# Nanobody changes at a methionine-rich site on archaeal NAC

Methionine was the signature residue of the site examined on the archaeal nascent polypeptide-associated complex (NAC) protein. Its flexible, nonpolar side chain recurred across a helical region and the adjoining loops, beside a group of strands.

Target sequence: MMGMNPRQMKKLMRQMGIKMEELEGVREVVIRLENREIILRDPAVTVITAQGEKSYQIVPGSEEVRQTLNISEEDIKLVMEQAGVDYDTARKALEETKGDLAEAILKLQE

Starting nanobody sequence: QVQLQESGGGLVQPGGSLRLSCAASGSLSNVQFLGWYRQAPGKQREPVAISPPFLGNVYAEPVKGRFTISRDNAQNKVYLQMNSLKPEDTAVYYCWLLEFGAPGASWGQGTQVTVSS

Computed backbone of the complex, before any changes:
Amino acid sequence: MMGMNPRQMKKLMRQMGIKMEELEGVREVVIRLENREIILRDPAVTVITAQGEKSYQIVPGSEEVRQTLNISEEDIKLVMEQAGVDYDTARKALEETKGDLAEAILKLQE
Amino acid sequence: QVQLQESGGGLVQPGGSLRLSCAASGSLSNVQFLGWYRQAPGKQREPVAISPPFLGNVYAEPVKGRFTISRDNAQNKVYLQMNSLKPEDTAVYYCWLLEFGAPGASWGQGTQVTVSS
């Protein structure tokens, strides 16, 4: 009997100028980092607005991390020079060795 | 469900200060909102302070500049620092919190604050 049900609580928050909105139909949230992506599947997403500012609260259904290789043009050129191969071959070797320059060169010299 | 218990209320003279404490039975790590409300005899409950997630704290107009909400995640406590108290601040003060995904807020039993000469 004591306390607040969800309706009373939302009323209290609205009296203070706070809005809480649950986004419908969100399939995924992607957080893109320098070397990877974090993919949050089927998340519950709530937007909170207070004093003209927003925050996003995300509860994922599941989480997946994908590595995004950041292969520089300088590394590709070095593999081309050291292994005597063309651009596409050098790039492919670097992708297969996850950006490891020495391994890519060694792999191509076999 | 997190259980809450307020303490720190009492009798204080106008212009005085009190610090209310709210002990939570569990971790505050899953808390979306936390706050304080008050109810004076014969009056409707009113919000005092609300801490939204990752945004600035929000205060009711009558207490702005005088009251400060804070939390201690290590001790699982919520605080309300009340300065420059006035007779109008006399009420039972309740802490509350809303956990992520919960259908409603958890709240305590209240602590009496009386501001009088």
């Amino acid at each position: 009997m004591m306390g607040m049900n969800p309706r009373q609580m939302k009323k209290l928050m609205r009296q203070m100028g706070i809005k809480m909105e649950e986004l419908e139909g969100v399939r995924e949230v992607v957080i893109r980092l320098e070397n990877r992506e974090i993919i949050l599947r089927d998340p519950a997403v709530t937007v909170i607005t207070a004093q003209g500012e927003k925050s996003y609260q995300i509860v994922p259904g599941s989480e997946e991390v994908r590595q995004t290789l950041n292969i520089s043009e300088e590394d590709i050129k070095l593999v081309m020079e050291q292994a005597g191969v063309d651009y596409d071959t050098a790039r492919k070797a670097l992708e297969e060795t996850k950006g490891d320059l020495a391994e890519a060169i060694l792999k191509l010299q076999e | 469900q997190v259980q809450l218990q307020e303490s720190g209320g009492g009798l204080v003279q106008p212009g005085g200060s009190l610090r209310l404490s709210c002990a939570a039975s569990g971790s505050l790590s899953n808390v979306q909102f936390l706050g304080w409300y008050r109810q004076a005899p014969g009056k409707q409950r009113e919000p005092v302070a609300i801490s939204p997630p990752f945004l600035g704290n929000v205060y009711a107009e009558p207490v702005k500049g005088r009251f400060t909400i804070s939390r201690d995640n290590a001790q699982n406590k919520v605080y309300l620092q009340m300065n420059s108290l006035k007779p109008e601040d006399t009420a039972v003060y309740y802490c509350w919190l809303l956990e992520f995904g919960a259908p409603g807020a958890s709240w305590g039993q209240g602590t009496q604050v009386t501001v009088s000469s």

All complexes were computer models, and the binding outcomes drawn from them were predictions rather than measurements. Each round changed the parent, the best nanobody up to that point. Residues were numbered sequentially along each chain, not by an antibody scheme.

## Round 1

Pro52→Gln and Asn57→Phe altered the binder's CDR2, where the proline grazed target Ile48 and Ala50 and the asparagine grazed target Gln51. The variant was predicted to bind more weakly and was dropped. Both new residues remained marginal contacts, while binder Pro53 lost its hold on target Ile48, Ser55 and Gln57, suggesting that the loop had shifted.

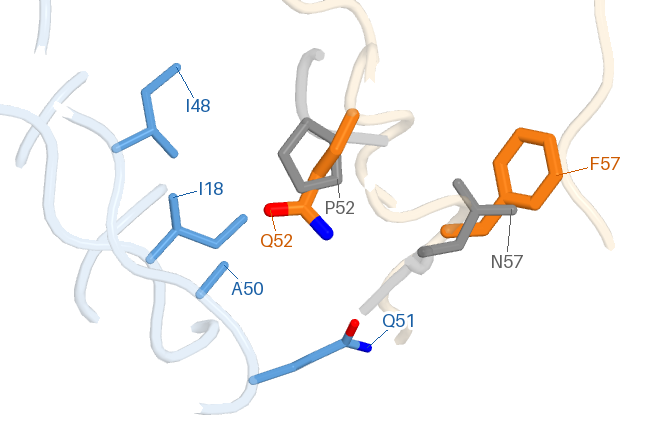
Pro52→Gln and Asn57→Phe near target Ile18, Ile48, Ala50 and Gln51, with old side chains gray, new ones orange and target residues blue. Here and below, any dashes link polar atoms that lie close in one sampled model; some don't hold up in repeat predictions, and the text doesn't count them.

## Round 2

Phe33→Tyr in CDR1 was paired with Phe54→Leu in CDR2. Phe33 lay against target Met13, Ile18, Met20 and Ile48, whereas Phe54 only skimmed target Ser55 and Gln57. This was a poorer predicted binder, and the parent stayed. Tyr33 lost target Ile18, and Leu54 merely brushed target Ser55. A hydroxyl may have suited the nonpolar patch badly, although the two effects were not separated.

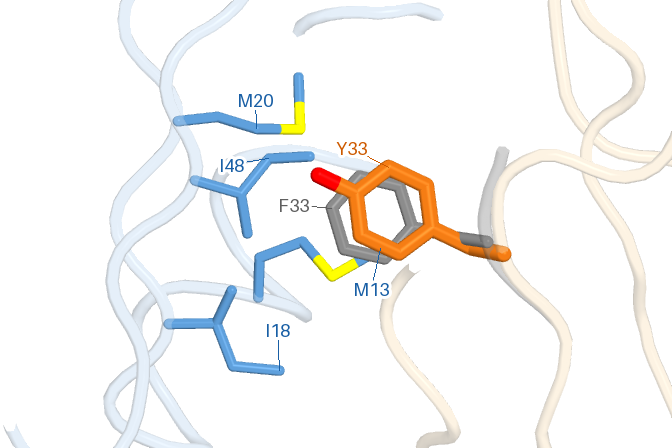
Phe33→Tyr beside target Met13, Ile18, Met20 and Ile48.

## Round 3

Ala105→Pro changed a CDR3 residue that rested on target Met9. The design was predicted to bind more tightly and became the parent. Proline kept Met9 and added target Met4, Asn5 and Pro6, while binder Arg45 reached target Leu12. The compact ring probably fitted the start of the target helix and may also have stiffened CDR3.

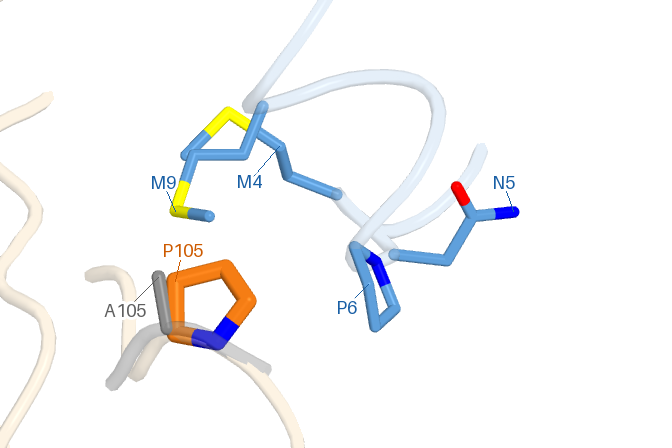
Ala105→Pro beside target Met4, Asn5, Pro6 and Met9.

## Round 4

Phe33→His was combined with Tyr59→Val in CDR2. Here the phenylalanine contacted target Met13, Met20 and Ile48, and the tyrosine grazed target Met16. The pair was expected to hurt and was discarded. Both replacements kept those partners, so contacts did not explain the result. Histidine's polarity or the loss of the tyrosine ring could have been responsible.

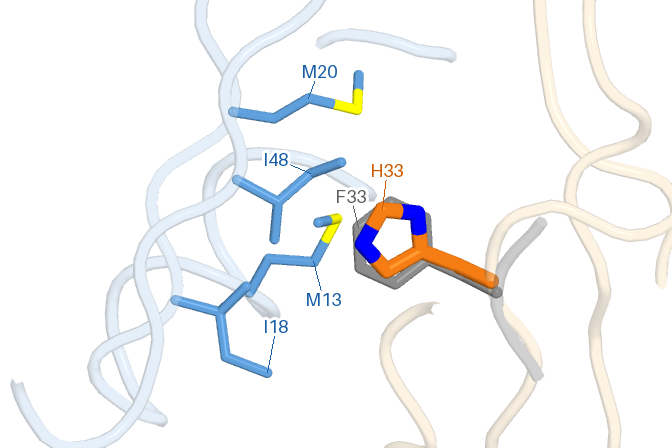
Phe33→His among target Met13, Ile18, Met20 and Ile48.

## Round 5

Pro103→Phe enlarged a CDR3 residue that scarcely reached target Pro6. Predicted binding was about the same, and the parent was retained. Phenylalanine made only the same glancing contact, so its added surface apparently found nothing to cover.

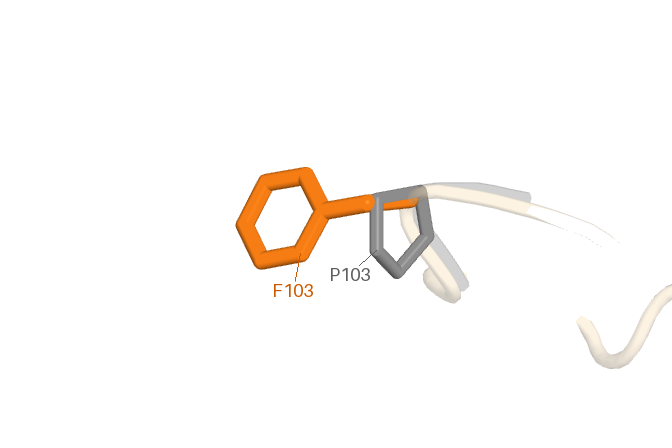
Pro103→Phe, with no target residue near enough to be drawn.

## Round 6

Ile50→Ser replaced a CDR2 side chain nestled against target Met13, Met16 and Ile18. The variant was predicted to bind worse and was rejected. Serine lost Met13 and hardly reached the other two, and binder Ala60 came away from target Met16. The small polar residue probably left a hydrophobic patch poorly covered.

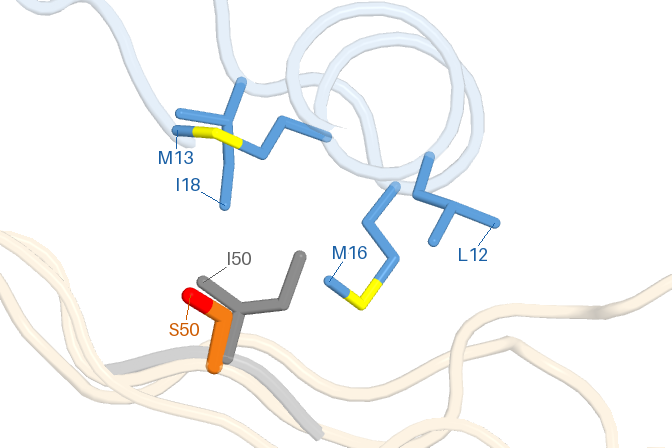
Ile50→Ser facing target Leu12, Met13, Met16 and Ile18.

## Round 7

Asn57→Ala shortened a CDR2 residue that, in this parent, shared a backbone hydrogen bond with target Gln51. The change was expected to make little difference and was not kept. Alanine only brushed Gln51, which suggested that the bond had contributed little.

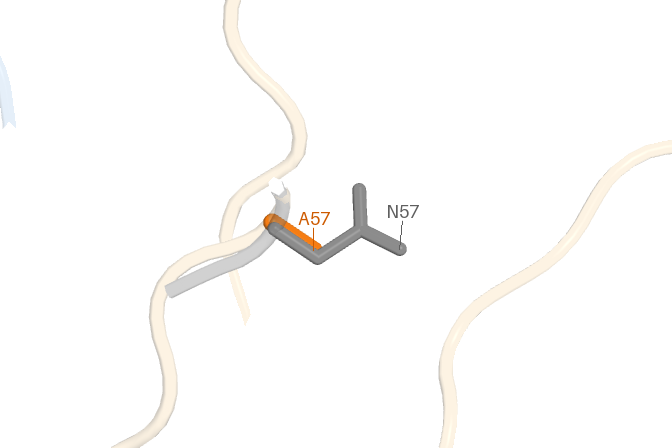
Asn57→Ala, with no target residue within drawing range.

## Round 8

Phe100→Ser removed a CDR3 ring that leaned on target Gln57. The result was a comparable predicted binder, so the parent stood. Serine formed a hydrogen bond with the same glutamine, perhaps compensating for the lost packing.

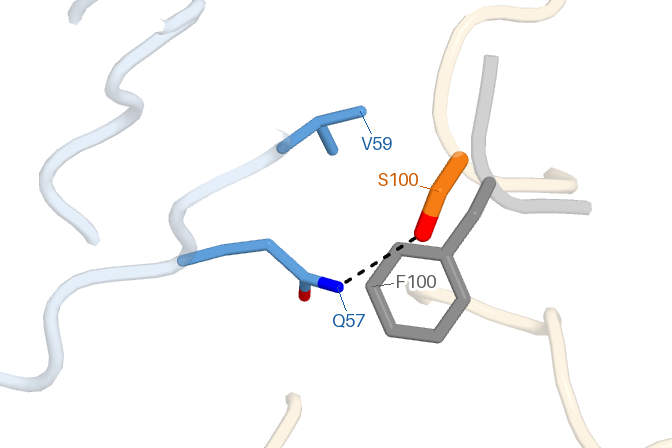
Phe100→Ser near target Gln57 and Val59.

## Round 9

Gln32→Leu in CDR1 accompanied Pro53→Ala in CDR2. The glutamine was hydrogen-bonded to target Gln57, and the proline sat against target Ile48 and Gln57. Predicted binding hardly moved, and neither change was adopted. Leu32 lay against Ile48 and Gln57, while Ala53 only skimmed target Ser55 and Gln57, so gains and losses may have cancelled.

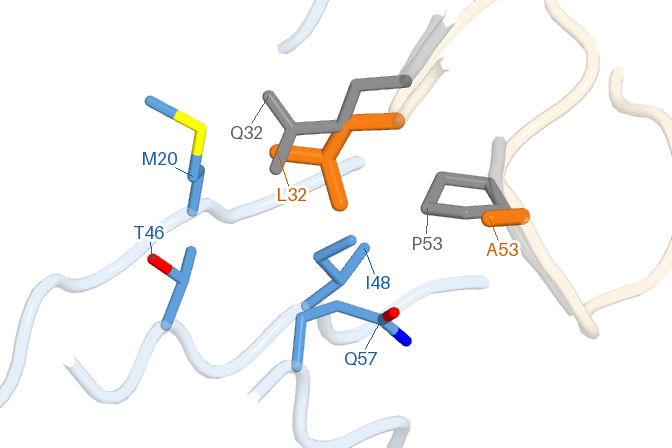
Gln32→Leu and Pro53→Ala near target Met20, Thr46, Ile48 and Gln57.

## Round 10

Pro53→Ala was next paired with Pro103→Lys in CDR3. Pro53 contacted target Ile48 and Gln57, and Pro103 grazed target Pro6. The variant was predicted to bind about as well as the parent, which remained. Ala53 again made only light contacts and Lys103 stayed peripheral, suggesting that neither proline was essential.

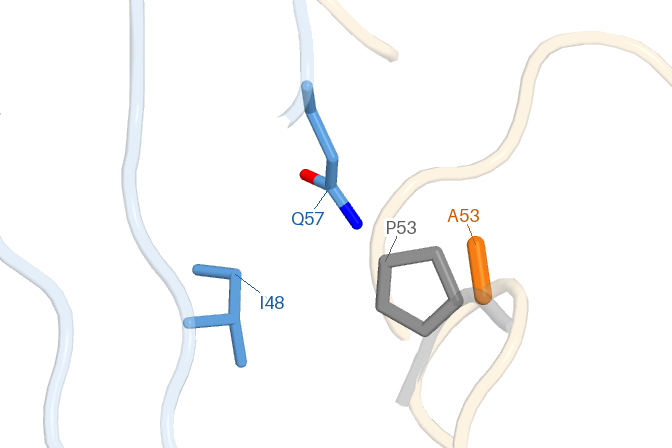
Pro53→Ala beside target Ile48 and Gln57.

## Round 11

Pro105→Tyr replaced the CDR3 residue seated against target Met4, Asn5, Pro6 and Met9. The design was predicted to bind more weakly and was set aside. Tyrosine kept only Pro6 and Met9, and binder Trp96 lost target Met4. The larger side chain probably could not settle as closely against the start of the helix.

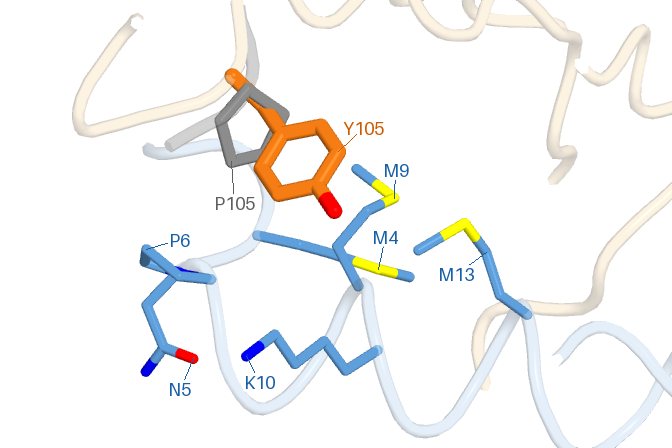
Pro105→Tyr near target Met4, Asn5, Pro6, Met9, Lys10 and Met13.

## Round 12

Val58→Glu in CDR2 came with Trp96→Tyr in CDR3. The valine contacted target Met16, Ile18 and Gln51, and the tryptophan covered target Met4, Met9 and Met13. This was a far poorer predicted binder and was dropped. Glu58 gained a hydrogen bond to Gln51 but lost Met16, and Tyr96 lost Met13. Either a charge beside nonpolar residues or the smaller ring could have been costly.

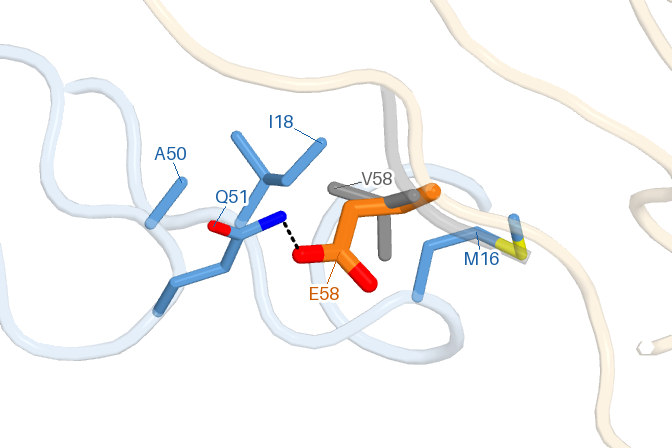
Val58→Glu beside target Met16, Ile18, Ala50 and Gln51.

## Round 13

Phe54→Gly removed a CDR2 side chain that only brushed target Gln57. The change was expected to help and was carried forward. Glycine itself just grazed target Ser55, but neighboring binder Leu55 gained target Ala50, while binder Gln32 lost its hydrogen bond to target Gln57. Added backbone freedom may have let the loop settle against the strands.

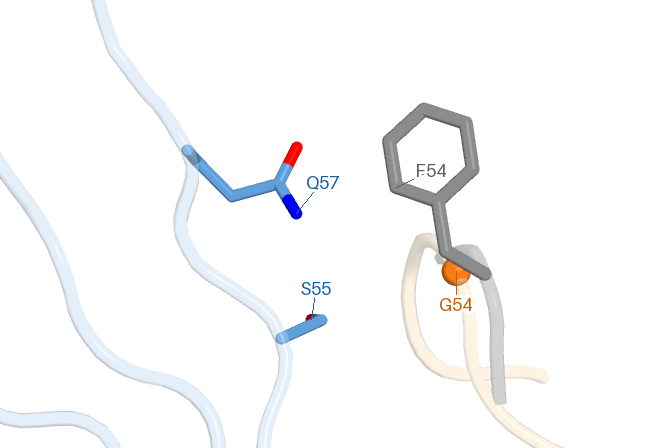
Phe54→Gly near target Ser55 and Gln57.

## Round 14

Val58→Met was combined with Pro105→Leu. The valine lay against target Met16, Ile18 and Gln51, and the proline against target Met4, Asn5, Pro6 and Met9. The variant was predicted to bind much more weakly and was discarded. Met58 added target Ala50, but binder Leu55 lost target Ala50 and Lys54, and Leu105 lost Asn5 and Pro6. Both replacements were nonpolar, so shape was the likelier problem, at either position or both.

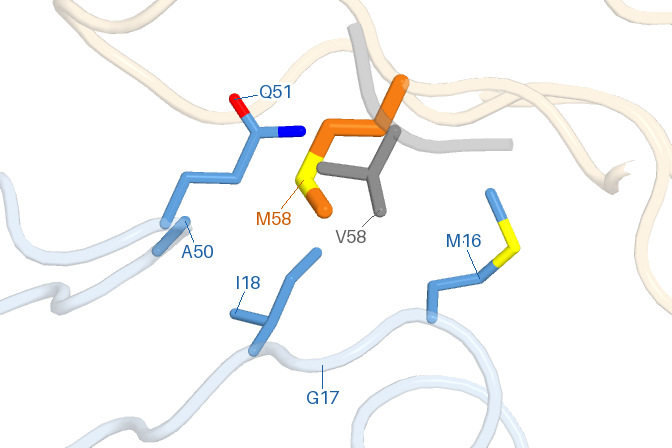
Val58→Met beside target Met16, Gly17, Ile18, Ala50 and Gln51.

## Round 15

Tyr59→Trp and Pro105→Asp changed a residue that grazed target Met16 and one that contacted target Met4, Asn5, Pro6 and Met9, respectively. Together they were expected to hurt greatly, and the parent was kept. Trp59 remained marginal, and Asp105 only skimmed target Gly3, Met4 and Met9. A carboxylate was probably ill suited to these methionines, though the tryptophan may have shared the blame.

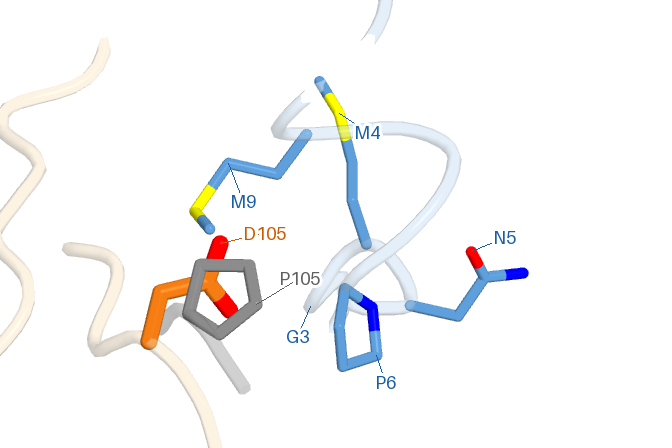
Pro105→Asp near target Gly3, Met4, Asn5, Pro6 and Met9.

## Round 16

Pro53→Ala was tested with Phe100→Pro. Pro53 contacted target Ile48 and Gln57 and had a backbone hydrogen bond to target Ser55, while Phe100 leaned on Gln57. Predicted binding was essentially unchanged, and the pair was not retained. Ala53 lost only Ile48, and Pro100 just brushed target Val59. New contacts from binder Gln32 to target Thr46 and Gln57 may have offset the losses.

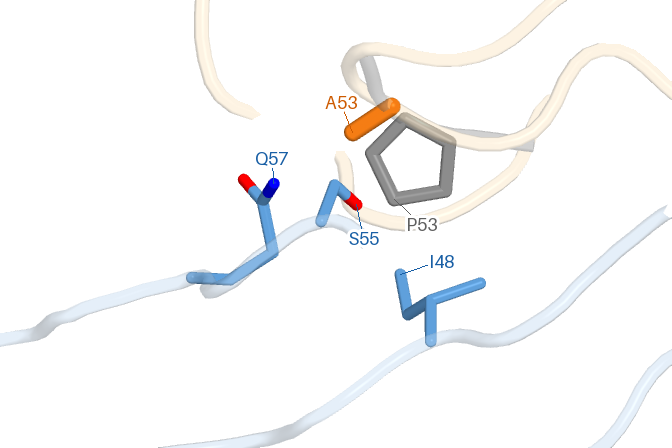
Pro53→Ala beside target Ile48, Ser55 and Gln57.

## Round 17

Gln32→Leu and Pro53→Ala were repeated, now alongside Gly54. Gln32 only grazed target Met20, Thr46 and Gln57, while Pro53 contacted target Ile48 and Gln57 and bonded to target Ser55 through the backbone. The design was a better predicted binder and became the parent.

Leu32 lay against Thr46, Ile48 and Gln57, and Ala53 formed backbone hydrogen bonds to both Ser55 and Gln57. Unlike proline, alanine has a backbone NH to donate. Because the same pair was neutral in round 9, Gly54 may have enabled this fit, and Gln32 no longer had a hydrogen bond to lose.

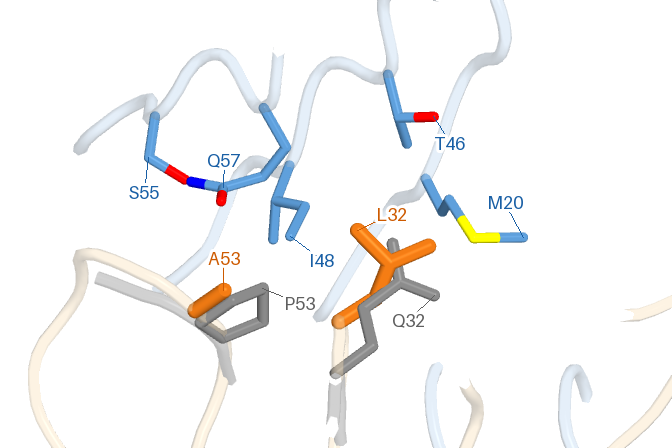
Pro53→Ala and Gln32→Leu near target Met20, Thr46, Ile48, Ser55 and Gln57.

## Round 18

Phe33→Tyr was paired with Tyr59→Ala. Phe33 contacted target Met13, Ile18, Met20 and Ile48, and Tyr59 skimmed target Met16. The variant was predicted to bind far worse and was rejected. Both positions kept their partners, leaving the decline unexplained by contacts. A buried hydroxyl at position 33 or lost structural support from Tyr59 were possible causes.

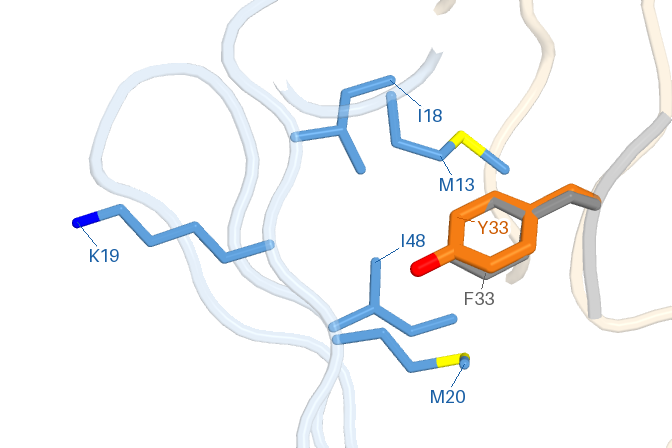
Phe33→Tyr among target Met13, Ile18, Lys19, Met20 and Ile48.

## Round 19

Phe33→Leu changed the CDR1 ring lying against target Met13, Ile18, Met20 and Ile48. The variant was predicted to bind about equally well, and the parent stayed. Leucine kept all of these except Ile18, suggesting that nonpolar character mattered more here than aromaticity.

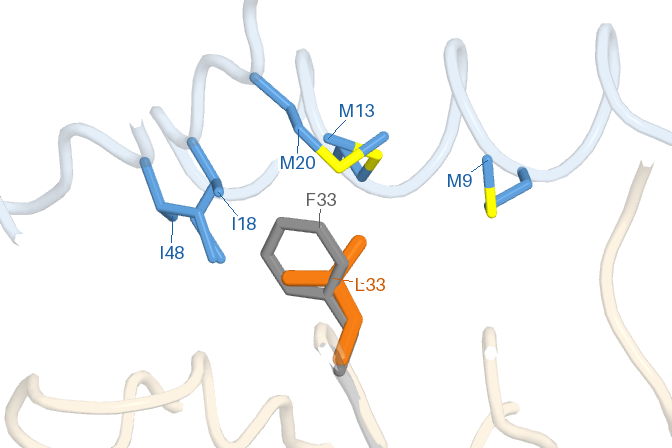
Phe33→Leu among target Met9, Met13, Ile18, Met20 and Ile48.

## The final design and the target's preferences

The best design came from round 17 and carried Gln32→Leu, Pro53→Ala, Phe54→Gly and Ala105→Pro. It was predicted to bind far better than the starting nanobody, with a confidently modeled interface.

Final sequence: QVQLQESGGGLVQPGGSLRLSCAASGSLSNVLFLGWYRQAPGKQREPVAISPAGLGNVYAEPVKGRFTISRDNAQNKVYLQMNSLKPEDTAVYYCWLLEFGAPGPSWGQGTQVTVSS

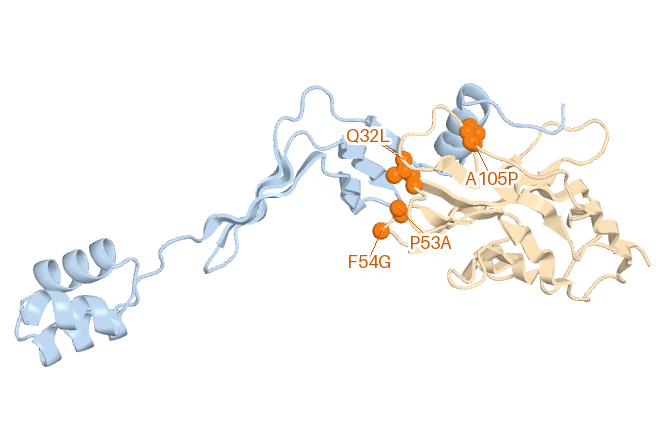
The final complex, with the target pale blue, the binder pale orange and side chains that differ from the start shown as orange spheres.

The predictions favored nonpolar cover for the target's methionine-rich face: Phe or Leu at binder position 33, Ile50 against target Met13, Met16 and Ile18, and compact Pro105 at the start of the helix. Binder Val58 and Trp96 also covered this face, supported by framework Tyr37, Arg45, Pro47 and Trp107. Along the target's strands, the favored binder combination was Leu32, Ala53 and Gly54 beside Leu55, joining side-chain packing with backbone hydrogen bonds to target Ser55 and Gln57. Binder positions 57, 100 and 103 appeared tolerant.

The predictions argued against a small polar residue at binder position 50 and against giving up Pro105. Tyr or His at position 33 and replacements of Val58, Tyr59 or Trp96 also accompanied weaker predicted binding, but only in paired changes, so these were less certain things to avoid.